# Side-chain swaps in a minibinder for glycine cleavage system H protein

The target was a bacterial glycine cleavage system H protein.

Target sequence: MDLSTLKFTKTHEWISVSADGAGALVGISDYAQESLGDVTYVELPKPGKAMKQGDVLATVESVKAASDIFAPAAGTVEAVNDVLTGTPEVINASPYEEGWICRLTLDAGSMEAALASGSLMDAAAYGEFCKGLSE

Starting binder: SRREEVVRELDELQARMLELERMKKRGEGDRREVERQLKETERQRRDLFIELRRLDVEAYHRILREFQRELAAV

Predicted structure:
């Protein structure tokens, strides 16, 4: 996966839009998995669930925290990464590849609305954002 | 019971993890050794947490939320 094409949120979700623009993968960043520590459980959404931008899409639980994962854009849950049910530590090992959480079917215009909201950062901006958190 | 034993062990690991996190924040002790012990303690806690979630999900969430609050205060 080419990380330079991802969009990131301030709450550390990433979204990767498909080539045809109709779908997207969602996960959490390397910064997020490092901050959480060892992931112990992922509460995944049910396929078919409709999401607005900012809705709780999933919950990730680790040895030291539970964190909500928010939908970066509006859509409907098309699929979830069932590997995470048995092997949640894949999020720690491969946050941008094998550790994806959910695939959405994007609502028409939802990615444009998400971009216009100012909530999404490209990889360079996200890198600078994270530097400000750690110093 | 197994549930009670797991909770007791988690309480011990939690206290140790908080002490190590305080040491890390204050720069106390050997940094590499503190980080090694944190990683080791996190792995032990992980196994017990997976088991507790299966045995008593309400106790699991209570213990996790309490630890998260205590860690935020470090």

All structures and outcomes here were computed rather than measured, and real binding may differ.

## Contacts with the target's Val63 and Lys64

Trial 1 swapped arginine 45 to tryptophan and phenylalanine 49 to threonine in the binder's second helix. Both original residues lay against the target's Val63, and Arg45 also hydrogen-bonded to its backbone. The predicted interaction lost strength against the starting binder, which remained the working design. The variant could not be placed reliably on the target. A bulky ring at 45 or a missing one at 49 may have spoiled the fit around the valine.

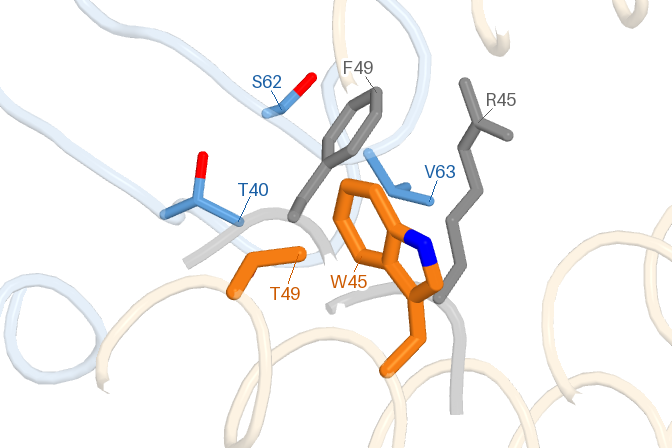
Arginine 45 to tryptophan and phenylalanine 49 to threonine near the target's Thr40, Ser62 and Val63, with old side chains gray, new ones orange and target residues blue. Only one of the repeated predictions is pictured each time, with dashes for its possible hydrogen bonds; the discussion ignores those that don't recur across predictions.

Trial 2 swapped arginine 46 to lysine and tyrosine 60 to tryptophan. Arg46 touched the target's Asp38, Thr40 and Val63 and formed a salt bridge with Glu89, while Tyr60, in the third helix, hydrogen-bonded to the target's Thr40 and Glu61. With these swaps the binder became weaker in the prediction, and both were dropped. No dependable binding position emerged. Lysine lacks arginine's broad bonding tip and tryptophan lacks tyrosine's hydroxyl, so either could have been responsible.

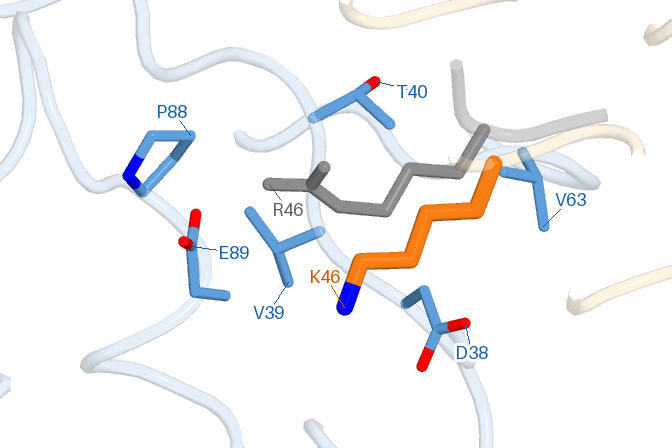
Arginine 46 to lysine, with the target's Asp38, Thr40, Val63 and Glu89.

Trial 3 swapped phenylalanine 67 to tyrosine and leucine 71 to glutamate, both of which had rested on the target's Lys64. Predicted affinity was roughly maintained, and the working design stayed as it was. Neither new residue held a steady contact, so glutamate found no lasting salt bridge with the lysine. Elsewhere, the binder's Arg45 lost its backbone bond and Ile50 reached the target's Pro88, suggesting that losses and gains balanced.

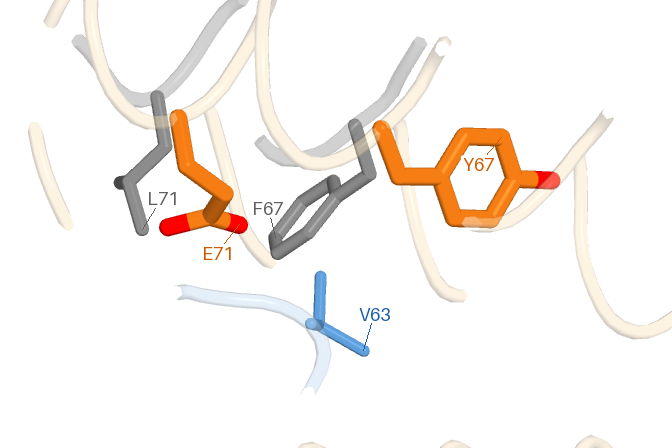
Phenylalanine 67 to tyrosine and leucine 71 to glutamate near the target's Val63, with the old binder overlaid on the new pose.

Trial 4 swapped arginine 46 to leucine and phenylalanine 49 to asparagine. Both had touched the target's Val63, and Arg46 had paired with its Glu89. Predicted binding was reduced, and the swaps were discarded. The variant's placement was uncertain. Removing a positive charge beside acidic residues and putting a small polar group beside a valine were both plausible causes.

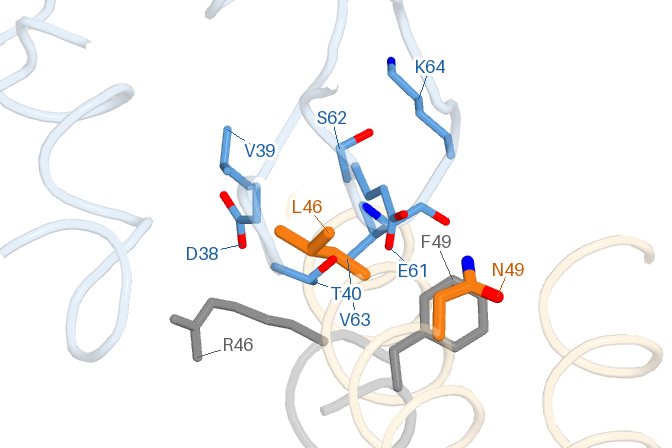
Arginine 46 to leucine and phenylalanine 49 to asparagine, overlaid on the earlier pose, with the target's Asp38, Thr40 and Val63.

## The third helix and the target's Val63 loop

Trial 5 swapped phenylalanine 67 to leucine and glutamine 68 to histidine. Phe67 had leaned on the target's Lys64, while Gln68 touched Ala65 and hydrogen-bonded to the backbone of Ala66. The modelled interaction gained strength, and this variant became the working design. Leu67 settled against the target's Val63. His68 lay against Lys64 and Ala65 and hydrogen-bonded to the backbone at Ser62, Val63 and Ala65. Histidine can donate and accept hydrogen bonds, which may suit a loop with exposed backbone, although the gain belonged to the pair.

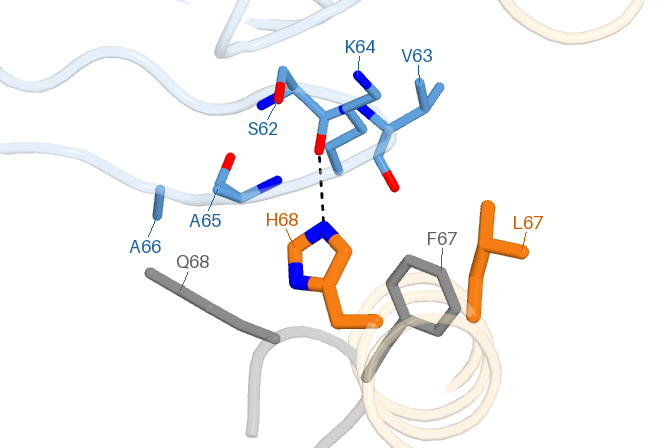
Glutamine 68 to histidine and phenylalanine 67 to leucine, with the target's Ser62 through Ala66.

Trial 6 swapped alanine 15 to proline and leucine 67 to phenylalanine. Ala15, in the first helix, had no regular target contact, whereas Leu67 touched the target's Val63. The binder became much weaker in the prediction, so neither swap was kept. No reliable complex was found. Proline tends to break helices, but this trial could not separate its effect from that of the ring at 67.

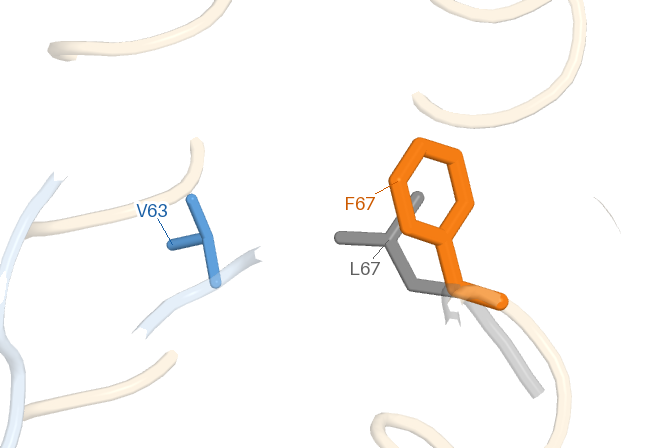
Leucine 67 to phenylalanine, with the target's Val63.

Trial 7 swapped leucine 67 to phenylalanine alone, again altering the contact with the target's Val63. Predicted affinity decreased sharply, and leucine stayed. The binding position was again uncertain, so proline was not needed to explain the previous loss. Because the starting binder had tolerated Phe67, the ring's fit probably depended on its neighbors, which now included His68.

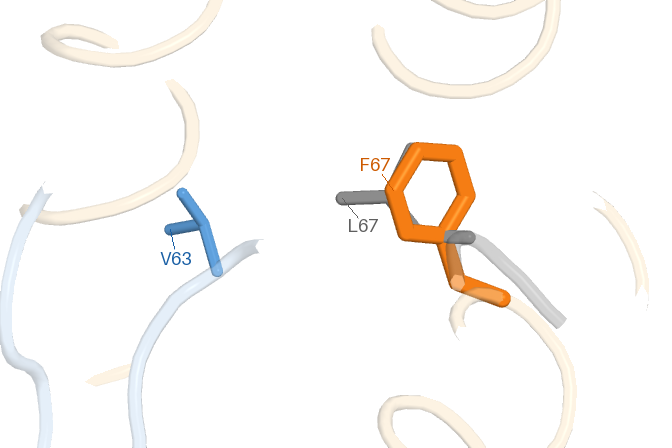
Leucine 67 to phenylalanine as a single swap, beside the target's Val63.

Trial 8 swapped arginine 53 to glutamate and leucine 67 to lysine. Arg53 had lain against the target's Tyr41 and formed a salt bridge with Glu61, and Leu67 had touched Val63. Predicted binding was greatly reduced, and the working design was retained. The variant found no convincing placement. Glu53 may have repelled the target's Glu61, while Lys67 would have brought charge to a nonpolar contact near the target's Lys64.

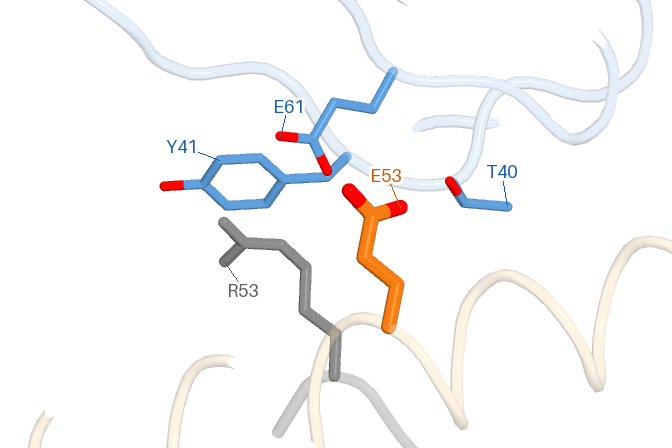
Arginine 53 to glutamate, overlaid on the earlier pose, with the target's Thr40, Tyr41 and Glu61.

## The surface around the target's Thr40 and Val63

Trial 9 swapped arginine 45 to leucine and phenylalanine 49 to tyrosine. By now Arg45 only grazed the target's Val63, while Phe49 covered Thr40 and Val63. The predicted interaction gained strength over the working design, and both swaps were carried forward. Leu45 sat against the valine, Tyr49 kept the old ring's contacts, and the binder's Met17 and Glu42 also reached Val63. A fuller enclosure of this nonpolar side chain probably outweighed the loss of the salt bridge between Arg53 and the target's Glu61.

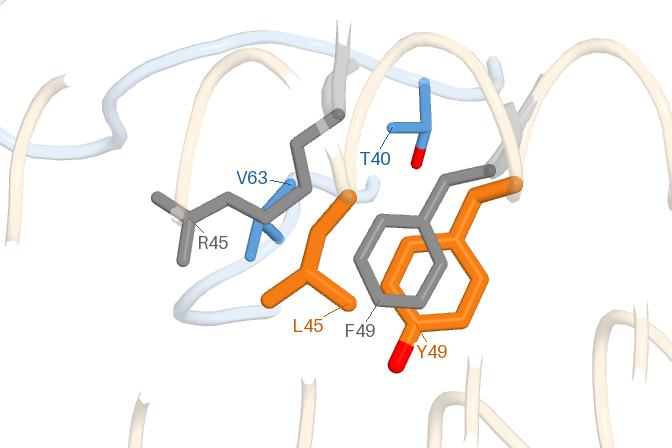
Phenylalanine 49 to tyrosine and arginine 45 to leucine, with the target's Thr40 and Val63.

Trial 10 swapped arginine 54 to isoleucine and leucine 64 to valine. Arg54 had hydrogen-bonded to the backbone of the target's Gly86, and the binder's Leu64 had pressed against the target's Glu61 and Val63. These swaps made the binder weaker in the prediction and were set aside. Ile54 had no steady contact, and Val64 only brushed the target's Glu61 and Ser62. Isoleucine's side chain cannot hydrogen-bond and valine is shorter than leucine, so both may have contributed.

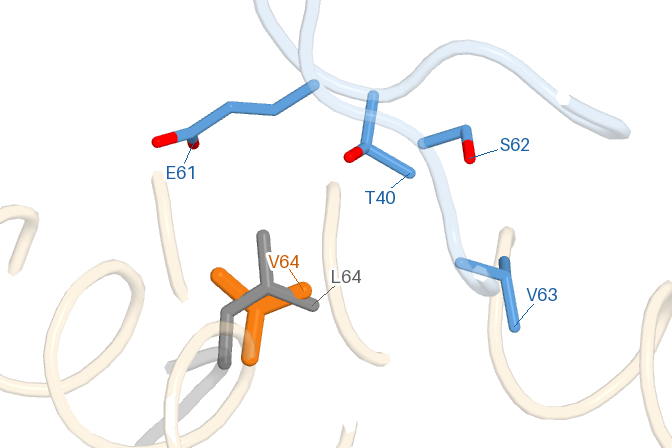
Leucine 64 to valine, with the target's Thr40, Glu61, Ser62 and Val63.

Trial 11 swapped leucine 67 to phenylalanine in the current working design, where Leu67 made only light contact with the target's Val63. Predicted affinity increased, and Phe67 was adopted. The ring also just skimmed Val63, but the binder's His68 gained contact with the target's Ala66, and Leu71 with Lys64. Local contacts did not explain the reversal from trial 7. The intervening swaps at 45 and 49 may have changed how the binder sat, making a previously harmful swap worth retesting.

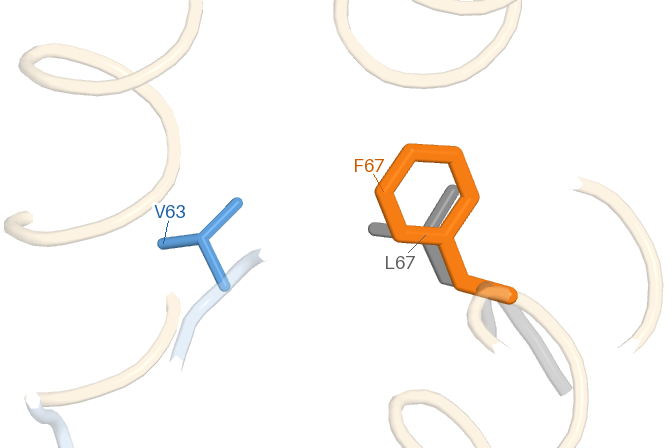
Leucine 67 to phenylalanine in the design carrying Leu45 and Tyr49, with the target's Val63.

Trial 12 swapped tyrosine 49 to glutamate, replacing the ring that covered the target's Thr40 and Val63. Modelled binding was sharply reduced, and tyrosine stayed. No trustworthy bound arrangement remained. Glutamate offered less nonpolar surface and added negative charge to an already acidic neighborhood. Together with the threonine and asparagine variants, this single swap suggested that position 49 needed a large, mostly nonpolar side chain.

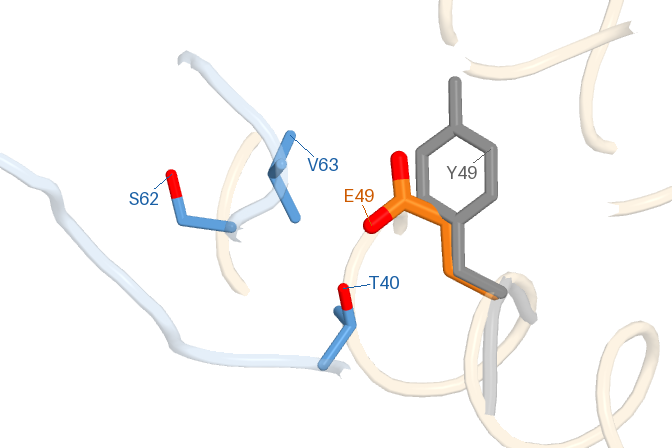
Tyrosine 49 to glutamate, overlaid on the earlier pose, with the target's Thr40, Ser62 and Val63.

Trial 13 swapped glutamate 42 to asparagine and tyrosine 60 to tryptophan. Glu42 touched the target's Asp38, Val63 and Lys64 and hydrogen-bonded to the Asp38 backbone, despite their like charges. Tyr60 bonded to the target's Thr40 and Glu61 and lay against Tyr41. The predicted interaction lost much of its strength, and both swaps were rejected. The variant could not be positioned with confidence. Any relief of charge repulsion was apparently outweighed by asparagine's shorter reach, tryptophan's bulk and missing hydroxyl, or both.

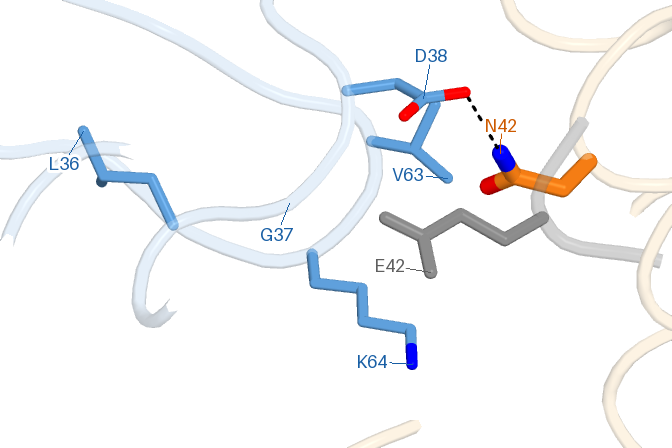
Glutamate 42 to asparagine, with the target's Asp38, Val63 and Lys64.

Trial 14 swapped arginine 43 to isoleucine and leucine 71 to methionine. Arg43 had grazed the target's Asp38, and Leu71 had rested on Lys64. The binder became far weaker in the prediction, leaving the working design unchanged. Neither replacement held a contact, and the binder's Met17 also left the target's Lys64. Lost attraction to Asp38 and poorer cover of the lysine may have mattered, but these modest changes did not fully explain so large a drop.

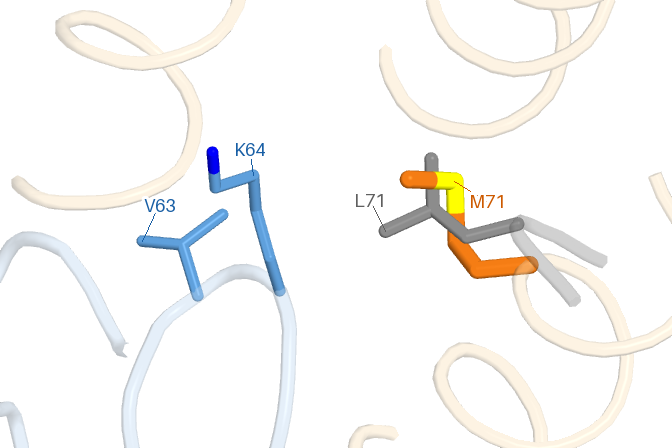
Leucine 71 to methionine, with the target's Val63 and Lys64.

Trial 15 swapped tyrosine 60 to leucine, replacing the residue that hydrogen-bonded to the target's Thr40 and Glu61 and lay against Thr40 and Tyr41. Predicted affinity decreased steeply, so Tyr60 was kept. Leu60 only brushed Tyr41. The binder's Glu42 also lost its backbone bond, and its Leu64 left the target's Val63. Since both tryptophan variants had also fared poorly, the site probably needed tyrosine's particular combination of ring and hydroxyl.

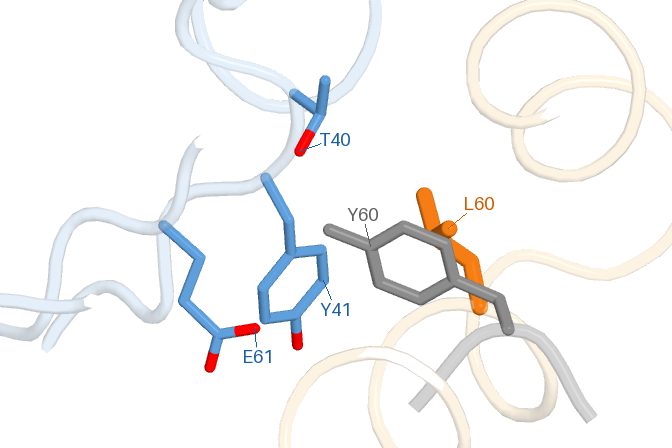
Tyrosine 60 to leucine, with the target's Thr40, Tyr41 and Glu61.

## The edges of the interface

Trial 16 swapped serine 1 to glycine at the binder's amino terminus, which had no steady target contact. Predicted binding was essentially unchanged, and serine was retained. Gly1 also stayed clear of the target, as expected for a remote chain end. The binder's Arg54 regained its bond to the target's Gly86, while His68 lost touch with Ala66.

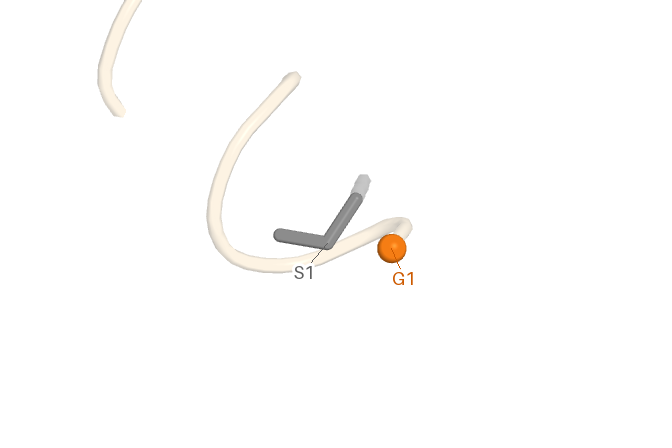
Serine 1 to glycine, with no target residue close enough to be drawn.

Trial 17 swapped valine 57 to alanine in the third helix, another position without a regular target contact. The computed interaction gained strength, and Ala57 entered the working design. Alanine made no contact either, but the binder's Met17 reached the target's Val63, and Arg46 met Thr40 while losing a salt bridge with Asp38. The benefit was presumably indirect, perhaps because alanine suits helices better than valine does.

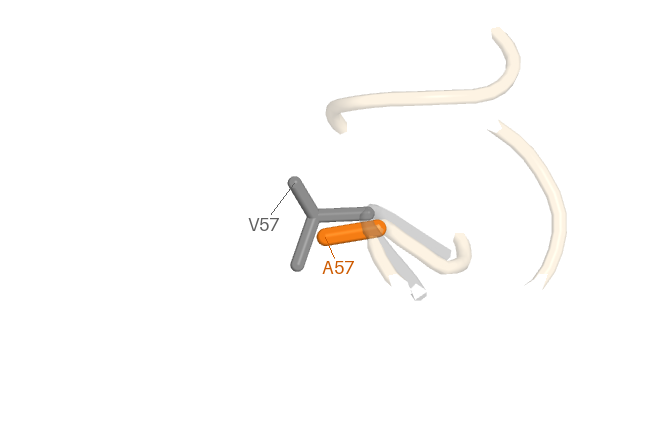
Valine 57 to alanine, with no target residue near enough to be shown.

Trial 18 swapped methionine 17 to phenylalanine and arginine 53 to tryptophan. Met17 had touched the target's Val63 and Lys64, while Arg53 lay against Tyr41 and hydrogen-bonded to it. The binder became tighter in the prediction, and both swaps were kept. Phe17 rested on the target's Lys64, and Trp53 spanned Tyr41 and Thr85. With Arg53's salt bridge already gone, a broad ring may have used this surface better, although neither swap was tested alone.

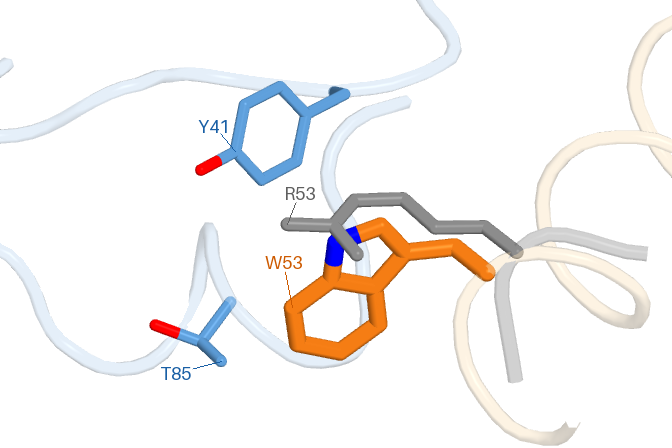
Arginine 53 to tryptophan, with the target's Tyr41 and Thr85.

## The interface as a whole

The design from trial 18 was the best overall, with a confidently modelled interface and far stronger predicted binding than the starting binder. It differed by Phe17, Leu45, Tyr49, Trp53, Ala57 and His68, with position 67 back at phenylalanine.

Final binder: SRREEVVRELDELQARFLELERMKKRGEGDRREVERQLKETERQLRDLYIELWRLDAEAYHRILREFHRELAAV

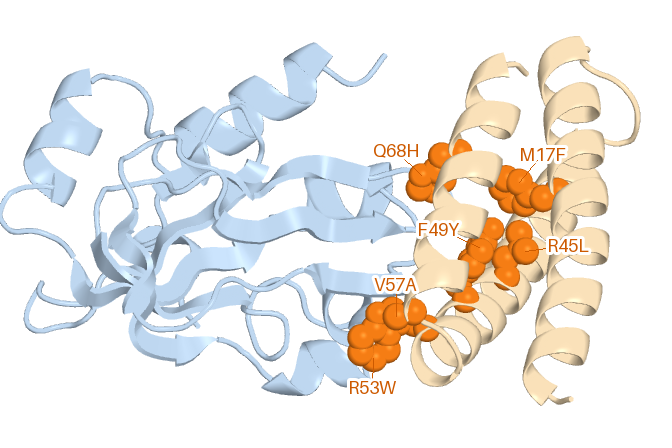
The whole final complex, with the target pale blue, the binder pale orange and side chains that differ from the start as orange spheres.

The predictions favored a binder that covered the target's Thr40 and Val63 with nonpolar surface, supplied by leucine at 45 and an aromatic ring at 49, while Ile50 reached toward the target's Pro88. They also favored tyrosine at 60, bonding to the target's Thr40 and Glu61. Single swaps gave the clearest evidence for positions 49 and 60.

Paired swaps gave less direct support to His68 along the target's Ser62 to Ala65 backbone, Trp53 on its Tyr41, Leu64 against its Glu61, and Phe17 and Leu71 on its Lys64. The same held for keeping Glu42, Arg43 and Arg46 beside the target's Asp38, and Arg54 near its Gly86. Away from the contacts, alanine was preferred to valine at 57, and the choice between leucine and phenylalanine at 67 depended on the surrounding design.

The predictions argued against small polar or acidic residues at 49, against leucine and probably tryptophan at 60, and, less certainly, against shortening the binder's Leu64 or placing negative charge at 53 near the target's Glu61.